# Shaping a minibinder against a DUF995 protein

The target is a DUF995 domain-containing protein from Pseudaestuariivita atlantica, or possibly one domain of it: MVLGAATAFADPKPKNAKITDSQTVANFYAGTSRIWTGCKGGVYFGGGFEATAYCNKQGPAVAVGKWSVKKGVICSNLTWFWKEGSGVGSKPGDRPNCIAHVTDAEGNIWRRWNDDTDWWRLQPIKDDTKAKKGNAFKGKISRMRRKLNV

The starting design is a minibinder of 94 residues: SEDENDALFSIDYEGKTAFIDLEKGDEENEYYVYVNIEGGDHGELILTGEEAAEVEALLALVKEATADVDEDDFVVDVTNDEIKAAAEKFIARI

Folding the sequences together gives this model.
Amino acid sequence: MVLGAATAFADPKPKNAKITDSQTVANFYAGTSRIWTGCKGGVYFGGGFEATAYCNKQGPAVAVGKWSVKKGVICSNLTWFWKEGSGVGSKPGDRPNCIAHVTDAEGNIWRRWNDDTDWWRLQPIKDDTKAKKGNAFKGKISRMRRKLNV
Amino acid sequence: SEDENDALFSIDYEGKTAFIDLEKGDEENEYYVYVNIEGGDHGELILTGEEAAEVEALLALVKEATADVDEDDFVVDVTNDEIKAAAEKFIARI
């Protein structure tokens, strides 16, 4: 027996939800930065399906790659670079980071990160402290790419 | 850590988000200021001497104004008028 409404933060997949239209998903993310927890950074979904990212957890790292949307799923495939002694470390993008989207019967969009089981209601950018219009990390990315010559 | 000697914040600038990145440089009395306006201009200033002292003062104000913000909110939206005015002086130079 299930009582009450699900919370706005994490829920099972909404009943009778349909895959969100991919153009709708693309429009929501294009030209925005999404801030991650745990690594002081995030990803920018740029024009031409280009993606850039910055992360500072055990030291700063920068990434470049591509993003795409298929069947309501936005994925970014990033190659990471960092300073390693006098040289440059790198890790090619062999596992994309993906977010799936479904629309419930009331028109609310829900998202699920990677292989998680929990779904989160999609908030307008203005109401999401982890979403910014524009490239929030451009300075950090530009400086690191220049220093690393990548 | 050394990362605590920088700040990345945003202000509302003419109805758009302007991202301001303040970072201590590699040399003594040196600061980088990067400005990136949503859909607009971007650029970097490398400041020394008296101008670097102004950046250091701005950094201290930003740290004070954001001291109670959740550490998981990496890029802080700032509405403080003194901070905004100082940032706009750097925007004008890009």

The site centres on the target's Lys132 to Lys147, which run from a strand through a loop into a helix. This stretch is rich in lysine and arginine, with Ala136 and Phe137 offering nonpolar surface in the loop. The target's Ile35, Thr37, Lys40 and Gly41 lie alongside. The binder meets the site with four strands and a loop that includes its residues 72 to 77.

All structures here are computed, and so is every verdict on whether a swap strengthens binding, weakens it or leaves it alone; nothing is measured. Swaps always refer to the binder, and each design is built from and compared with the best design so far.

## The edges of the interface

Q: What happens when the starting design takes p.Tyr32Phe and p.Glu44Asp?

A: It is predicted to bind worse, and both swaps are dropped. On binder strand 3, Phe32 rests against the target's Arg143 as the tyrosine does. On strand 4, Glu44 forms salt bridges with the target's Arg143 and Arg146, whereas Asp44, shorter by one carbon, only grazes Arg146 in this model. Weaker charge pairing may contribute, but its effect cannot be separated from the loss of the tyrosine hydroxyl.

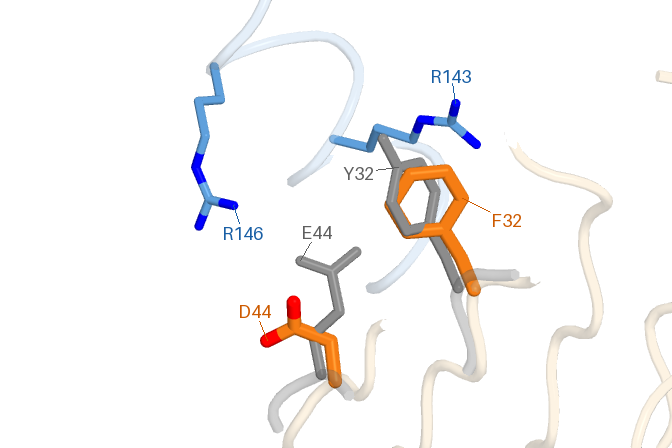
The swaps p.Glu44Asp and p.Tyr32Phe near the target's Arg143 and Arg146, with old side chains in gray, new ones in orange and target residues in blue. Only one of the repeated predictions is pictured each time, with dashes for its possible hydrogen bonds; some don't hold up in repeat predictions, and the text doesn't count them.

Q: How do the loop swaps p.Asp3Thr and p.Asp73Val fare?

A: This pair is also predicted to bind worse, so the starting design stays. Binder position 3 has no lasting contact with the target in either form. The binder's Asp73 hydrogen-bonds to the target's Thr129 and pairs with its Lys130, while valine merely brushes Thr129. An acidic side chain may suit this positively charged neighbourhood better than a nonpolar one, though neither swap is tested alone.

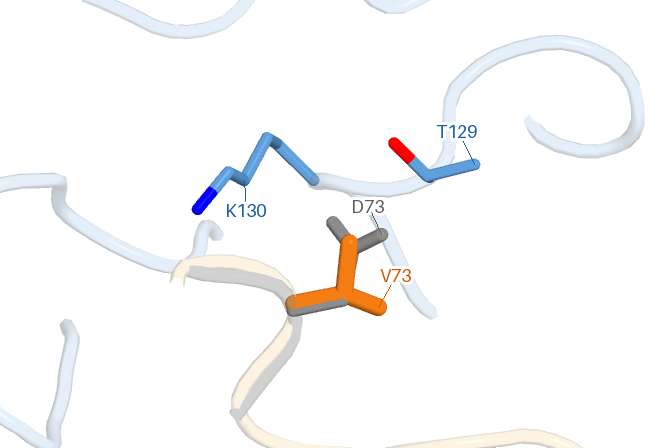
The swap p.Asp73Val beside the target's Thr129 and Lys130.

## The strands facing the target's loop and helix

Q: What does p.Thr17Pro do on strand 2?

A: The design is predicted to bind better and becomes the best design so far. The binder's Thr17 hardly reaches the target's Lys133, but Pro17 packs against it, and the binder's Glu38 gains contact with the target's Gly134. Proline often disrupts strands because it lacks a backbone amide hydrogen. Here its rigid, nonpolar ring may instead steady the local shape and offer a surface for the lysine's carbon chain.

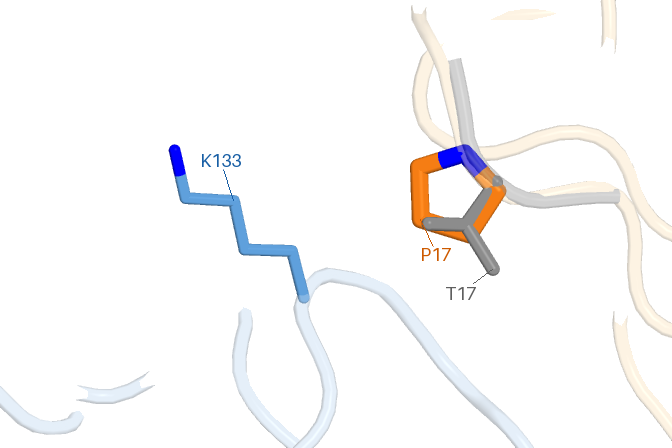
The swap p.Thr17Pro beside the target's Lys133.

Q: With Pro17 in place, what follows from p.Phe19Tyr and p.Tyr34Phe?

A: Binding is predicted to be better, and both swaps are carried forward. On binder strand 2, Tyr19 still lies along the target's Lys132, Lys133, Asn135 and Ala136, giving up Gly134 but adding a hydrogen bond to the backbone of Lys133. On strand 3, Phe34 keeps the tyrosine's packing against the target's Lys138 and Gly139.

Elsewhere, binder Phe74 gains packing with target Tyr54, while packing fades between binder Leu8 and target Lys140, and between binder Pro17 and target Lys133. The new hydrogen bond is a plausible source of the gain, but the credit cannot be assigned to either swap.

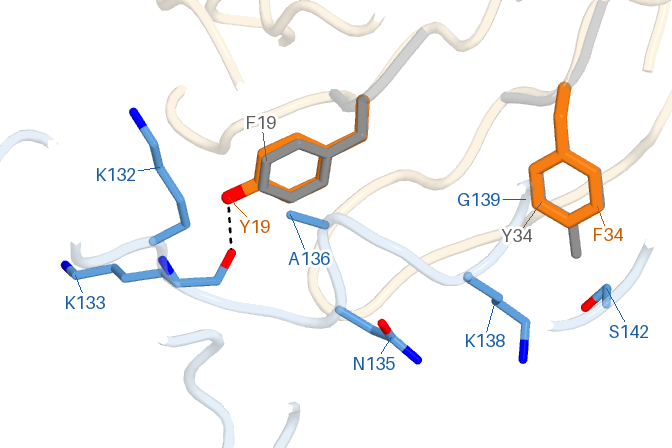
The swaps p.Phe19Tyr and p.Tyr34Phe among the target's Lys132, Lys133, Asn135, Ala136, Lys138 and Gly139.

Q: What is the effect of p.Asp26Glu together with p.His42Ser?

A: Predicted binding is about the same, and the pair is not kept. In a binder loop, Asp26 forms a salt bridge with the target's Arg143, and the longer Glu26 pairs with its Lys147 instead. On binder strand 4, Ser42 retains the histidine's packing against the target's Lys138 and adds a hydrogen bond to it. An extra hydrogen bond need not bring a net gain, since exposed polar groups can also bond with water.

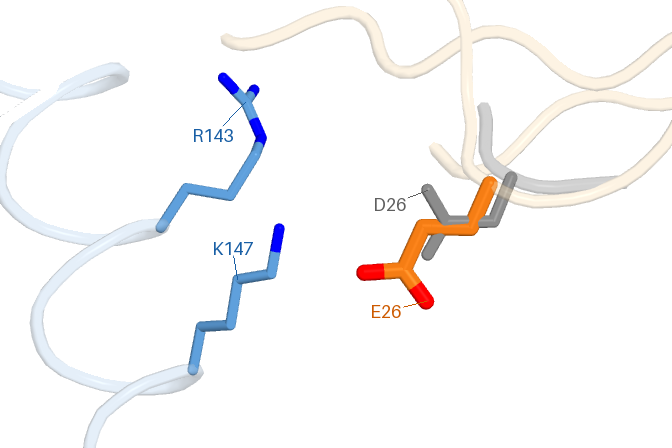
The swap p.Asp26Glu with the target's Arg143 and Lys147.

Q: How does a design with p.Asp6Ser, p.Leu8Gln, p.Phe34Tyr and p.Glu44Arg compare?

A: It is predicted to bind far worse and is discarded. The binder cannot be placed reliably, so only the old contacts can be read. On binder strand 1, Asp6 and Leu8 lightly touch the target's Lys140, and Leu8 also skims its Ala136 and Phe137. The binder's Phe34 covers target Lys138 and Gly139, and its Glu44 pairs with target Arg146. Arginine at position 44 would turn that attraction into repulsion, a reasonable suspect among these simultaneous swaps.

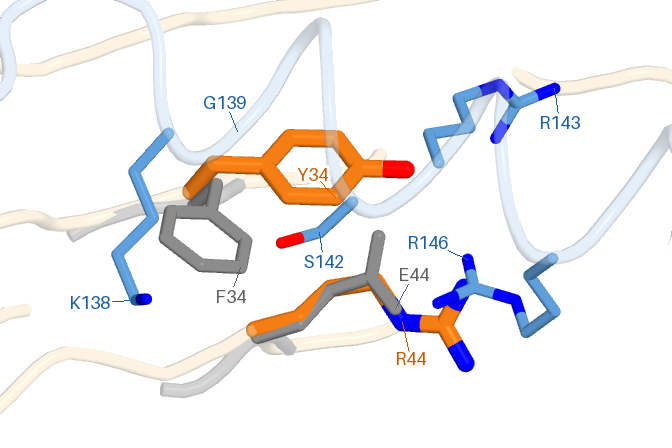
The swaps p.Phe34Tyr and p.Glu44Arg, laid onto the earlier design's pose, with the target's Lys138, Gly139, Ser142, Arg143 and Arg146.

## Outlying loops and polar contacts

Q: What comes of p.Glu28Pro in a binder loop?

A: The design is predicted to bind about as well as before, and the swap is left behind. Neither side chain makes a steady contact with the target, so any stiffening of this loop seems to matter little to the interface.

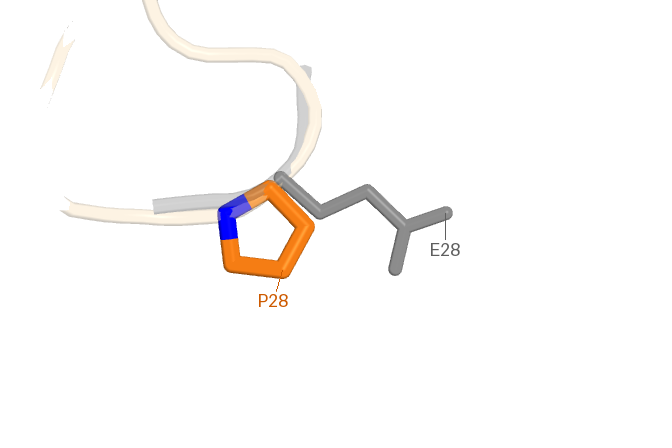
The swap p.Glu28Pro, with no target residue near enough to be drawn.

Q: What about p.Glu2Lys combined with p.Glu44Asp?

A: Predicted binding is essentially unchanged, and neither swap is adopted. In a binder loop, Glu2 has no stable partner and Lys2 only grazes the target's Asn56. This time the binder's Asp44 preserves the salt bridge to the target's Arg146. The shorter acid therefore appears workable in some settings; both the background and the companion swap differ from those of the earlier Asp44 design.

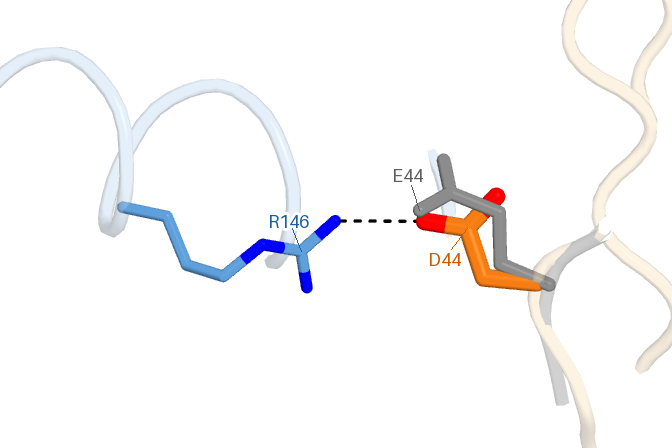
The swap p.Glu44Asp beside the target's Arg146.

Q: How does the design respond to p.Asn36Ser on strand 3?

A: It is predicted to bind about equally well, so Asn36 stays. The asparagine hydrogen-bonds to the backbone of the target's Asn135 and leans on its Lys138. The smaller serine keeps only the Lys138 contact, while binder Pro17 regains its packing with target Lys133. Either the hydrogen bond contributes little or the recovered packing offsets its loss.

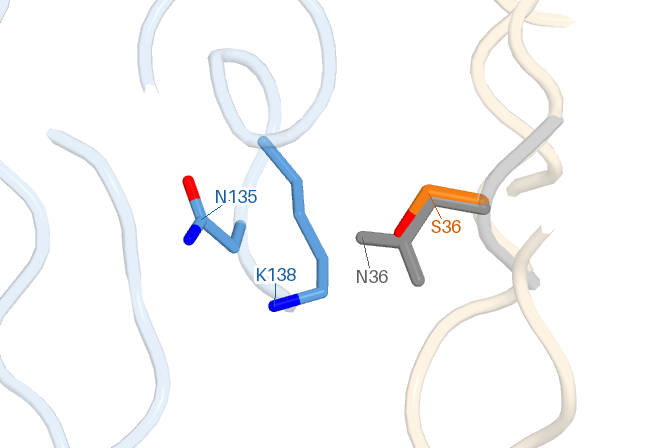
The swap p.Asn36Ser with the target's Asn135 and Lys138.

## Along the target's helix

Q: What does p.Glu44Ile do on its own?

A: This design is predicted to bind far worse, and Glu44 is retained. The glutamate pairs with the target's Arg146, whereas with isoleucine no dependable bound arrangement emerges. Because the swap stands alone, the loss traces to this position. Isoleucine is uncharged, which suggests that replacing the acid can be costly even without introducing a positive charge.

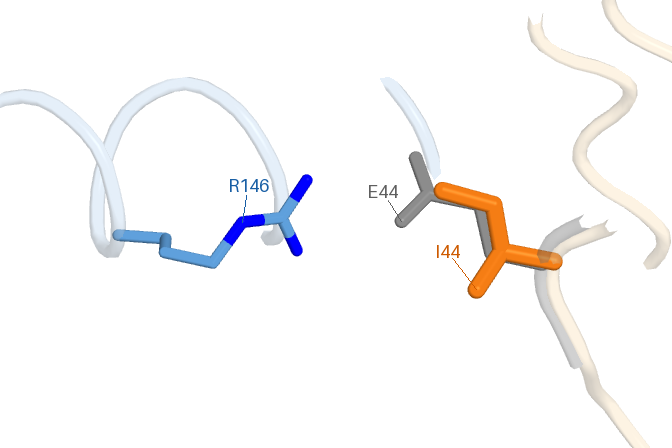
The swap p.Glu44Ile, laid onto the earlier design's pose, beside the target's Arg146.

Q: What results from p.Glu23Arg and p.Asp26Arg?

A: Far worse binding is predicted, and both swaps are rejected. Glu23, on binder strand 2, forms salt bridges with the target's Lys140 and Arg143 and also packs against the latter. The binder's Asp26 pairs with that same arginine. The new design has no trustworthy placement, probably because positive side chains now face a positive helix, although each swap's share is unknown.

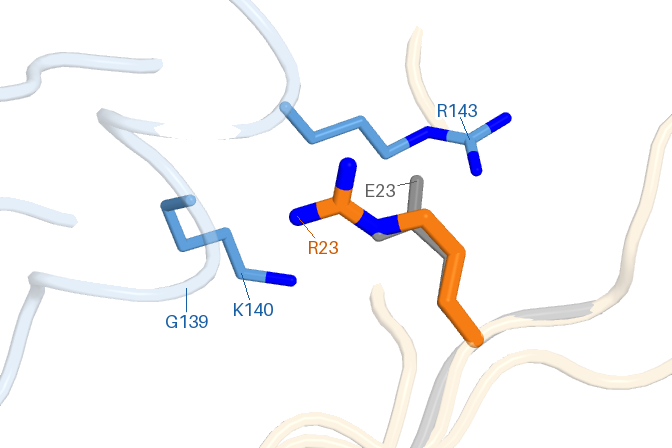
The swap p.Glu23Arg, laid onto the earlier design's pose, with the target's Gly139, Lys140 and Arg143.

Q: How does p.Phe34Ile fare on strand 3?

A: It is predicted to bind worse, so Phe34 remains. The ring lies over the target's Lys138 and Gly139, while isoleucine contacts Gly139 and Arg143 and leaves Lys138. Glycine has no side chain, so it exposes a shallow patch on the helix. A flat aromatic ring probably covers that patch and the neighbouring lysine better than a branched side chain does.

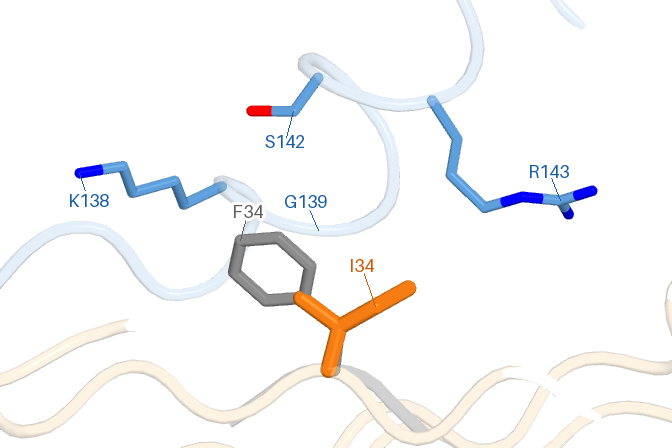
The swap p.Phe34Ile with the target's Lys138, Gly139, Ser142 and Arg143.

Q: What happens with p.Leu8Met and p.Glu44Lys?

A: The pair is predicted to bind far worse and is set aside. Beforehand, binder Leu8 sits loosely against the target's Ala136, Phe137 and Lys140, and binder Glu44 pairs with target Arg146. Afterwards, the complex is too uncertain to yield contacts. Lysine at position 44 fits the pattern seen with arginine and isoleucine, in which the acid is lost, so little can be concluded about methionine at position 8.

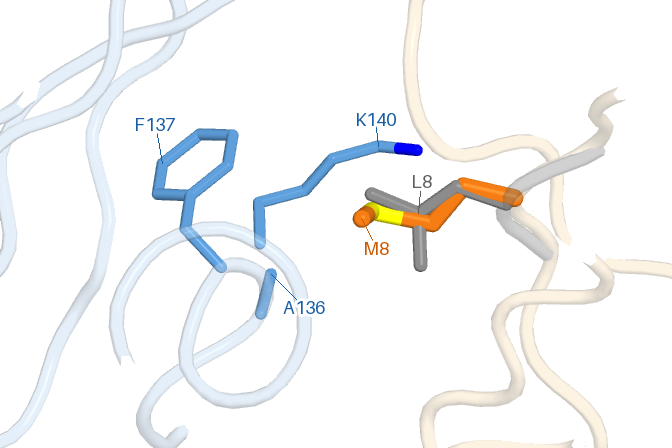
The swap p.Leu8Met, laid onto the earlier design's pose, with the target's Ala136, Phe137 and Lys140.

## Around the target's Lys132 and Phe137

Q: What is the combined effect of p.Tyr19Trp, p.Glu38Asp, p.Glu44Trp and p.Asp77Trp?

A: The design is predicted to bind far worse, and none of its swaps is kept. In the best design so far, Tyr19 packs along the target's strand and loop and bonds to its Lys133 backbone, while binder Glu38 rests on target Lys133 and Gly134. The binder's Glu44 and Asp77 pair with the target's Arg146 and Lys132, respectively. No reliable complex is found after the swaps. Lost acids and bulky tryptophans could both contribute, and the change at position 44 might be enough by itself.

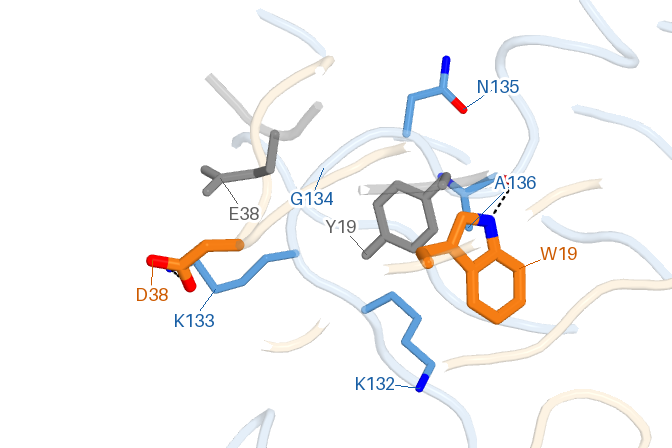
The swaps p.Tyr19Trp and p.Glu38Asp along the target's Lys132 to Ala136.

Q: What follows from p.Asp41Lys, p.His42Ser, p.Asp73Glu and p.Phe74Val?

A: This design is predicted to bind better, and all four swaps are kept. On binder strand 4, position 41 has no steady partner before or after, and Ser42 again adds a hydrogen bond to its packing against target Lys138. In the binder loop, Phe74 contacts the target's Lys40, Gly41, Tyr54 and Phe137; the smaller Val74 keeps Lys40 and Phe137 but exchanges the others for Ile35 and Thr37. Binder Leu8 also settles against target Phe137 and Lys140.

There are losses too. Binder Glu73 gives up the aspartate's links to target Thr129 and Lys130, binder Asp72 loses its backbone hydrogen bond to Lys130, and binder Val75 leaves target Ala136. Those contacts appear dispensable here, perhaps because the loop fits better with valine, but no individual swap can be credited.

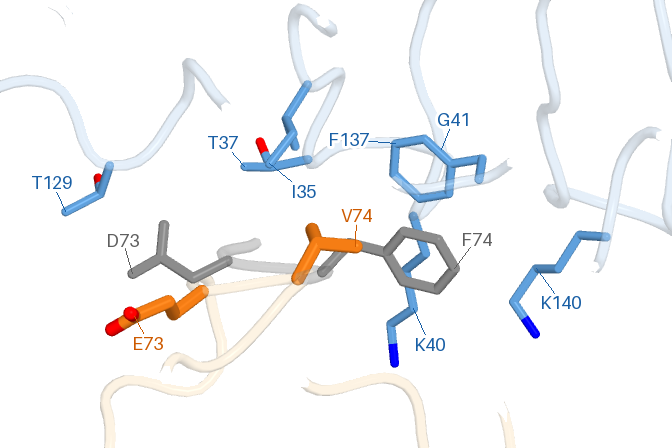
The swaps p.Phe74Val and p.Asp73Glu with the target's Ile35, Thr37, Lys40, Gly41, Thr129, Phe137 and Lys140.

## The whole interface

The best design overall carries p.Thr17Pro, p.Phe19Tyr, p.Tyr34Phe, p.Asp41Lys, p.His42Ser, p.Asp73Glu and p.Phe74Val. It is predicted to bind far better than the start, and its interface is modelled with confidence.

Its sequence is: SEDENDALFSIDYEGKPAYIDLEKGDEENEYYVFVNIEGGKSGELILTGEEAAEVEALLALVKEATADVDEDEVVVDVTNDEIKAAAEKFIARI

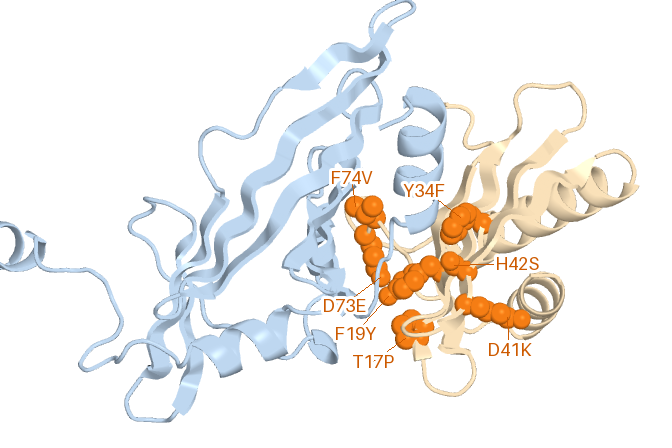
The whole final complex, with the target in pale blue, the binder in pale orange and side chains that differ from the start as orange spheres.

The predictions favor a binder that meets this target's positive charges with acids. Binder Asp21, Glu23, Glu44 and Asp77 face target Lys140, Arg143, Arg146 and Lys132, respectively, and the evidence is clearest at position 44.

Between these charges, they favor close packing: proline at binder position 17 against target Lys133, tyrosine at 19 along the target's strand and loop, and an aromatic ring at 34 over target Lys138 and Gly139. The binder's nonpolar Leu8, Val74 and Val75 gather around target Phe137, while polar side chains at positions 36 and 42 allow some variation beside target Lys138.

The predictions argue against a nonacidic residue at binder position 44, arginines at 23 and 26 together, and isoleucine in place of the ring at 34.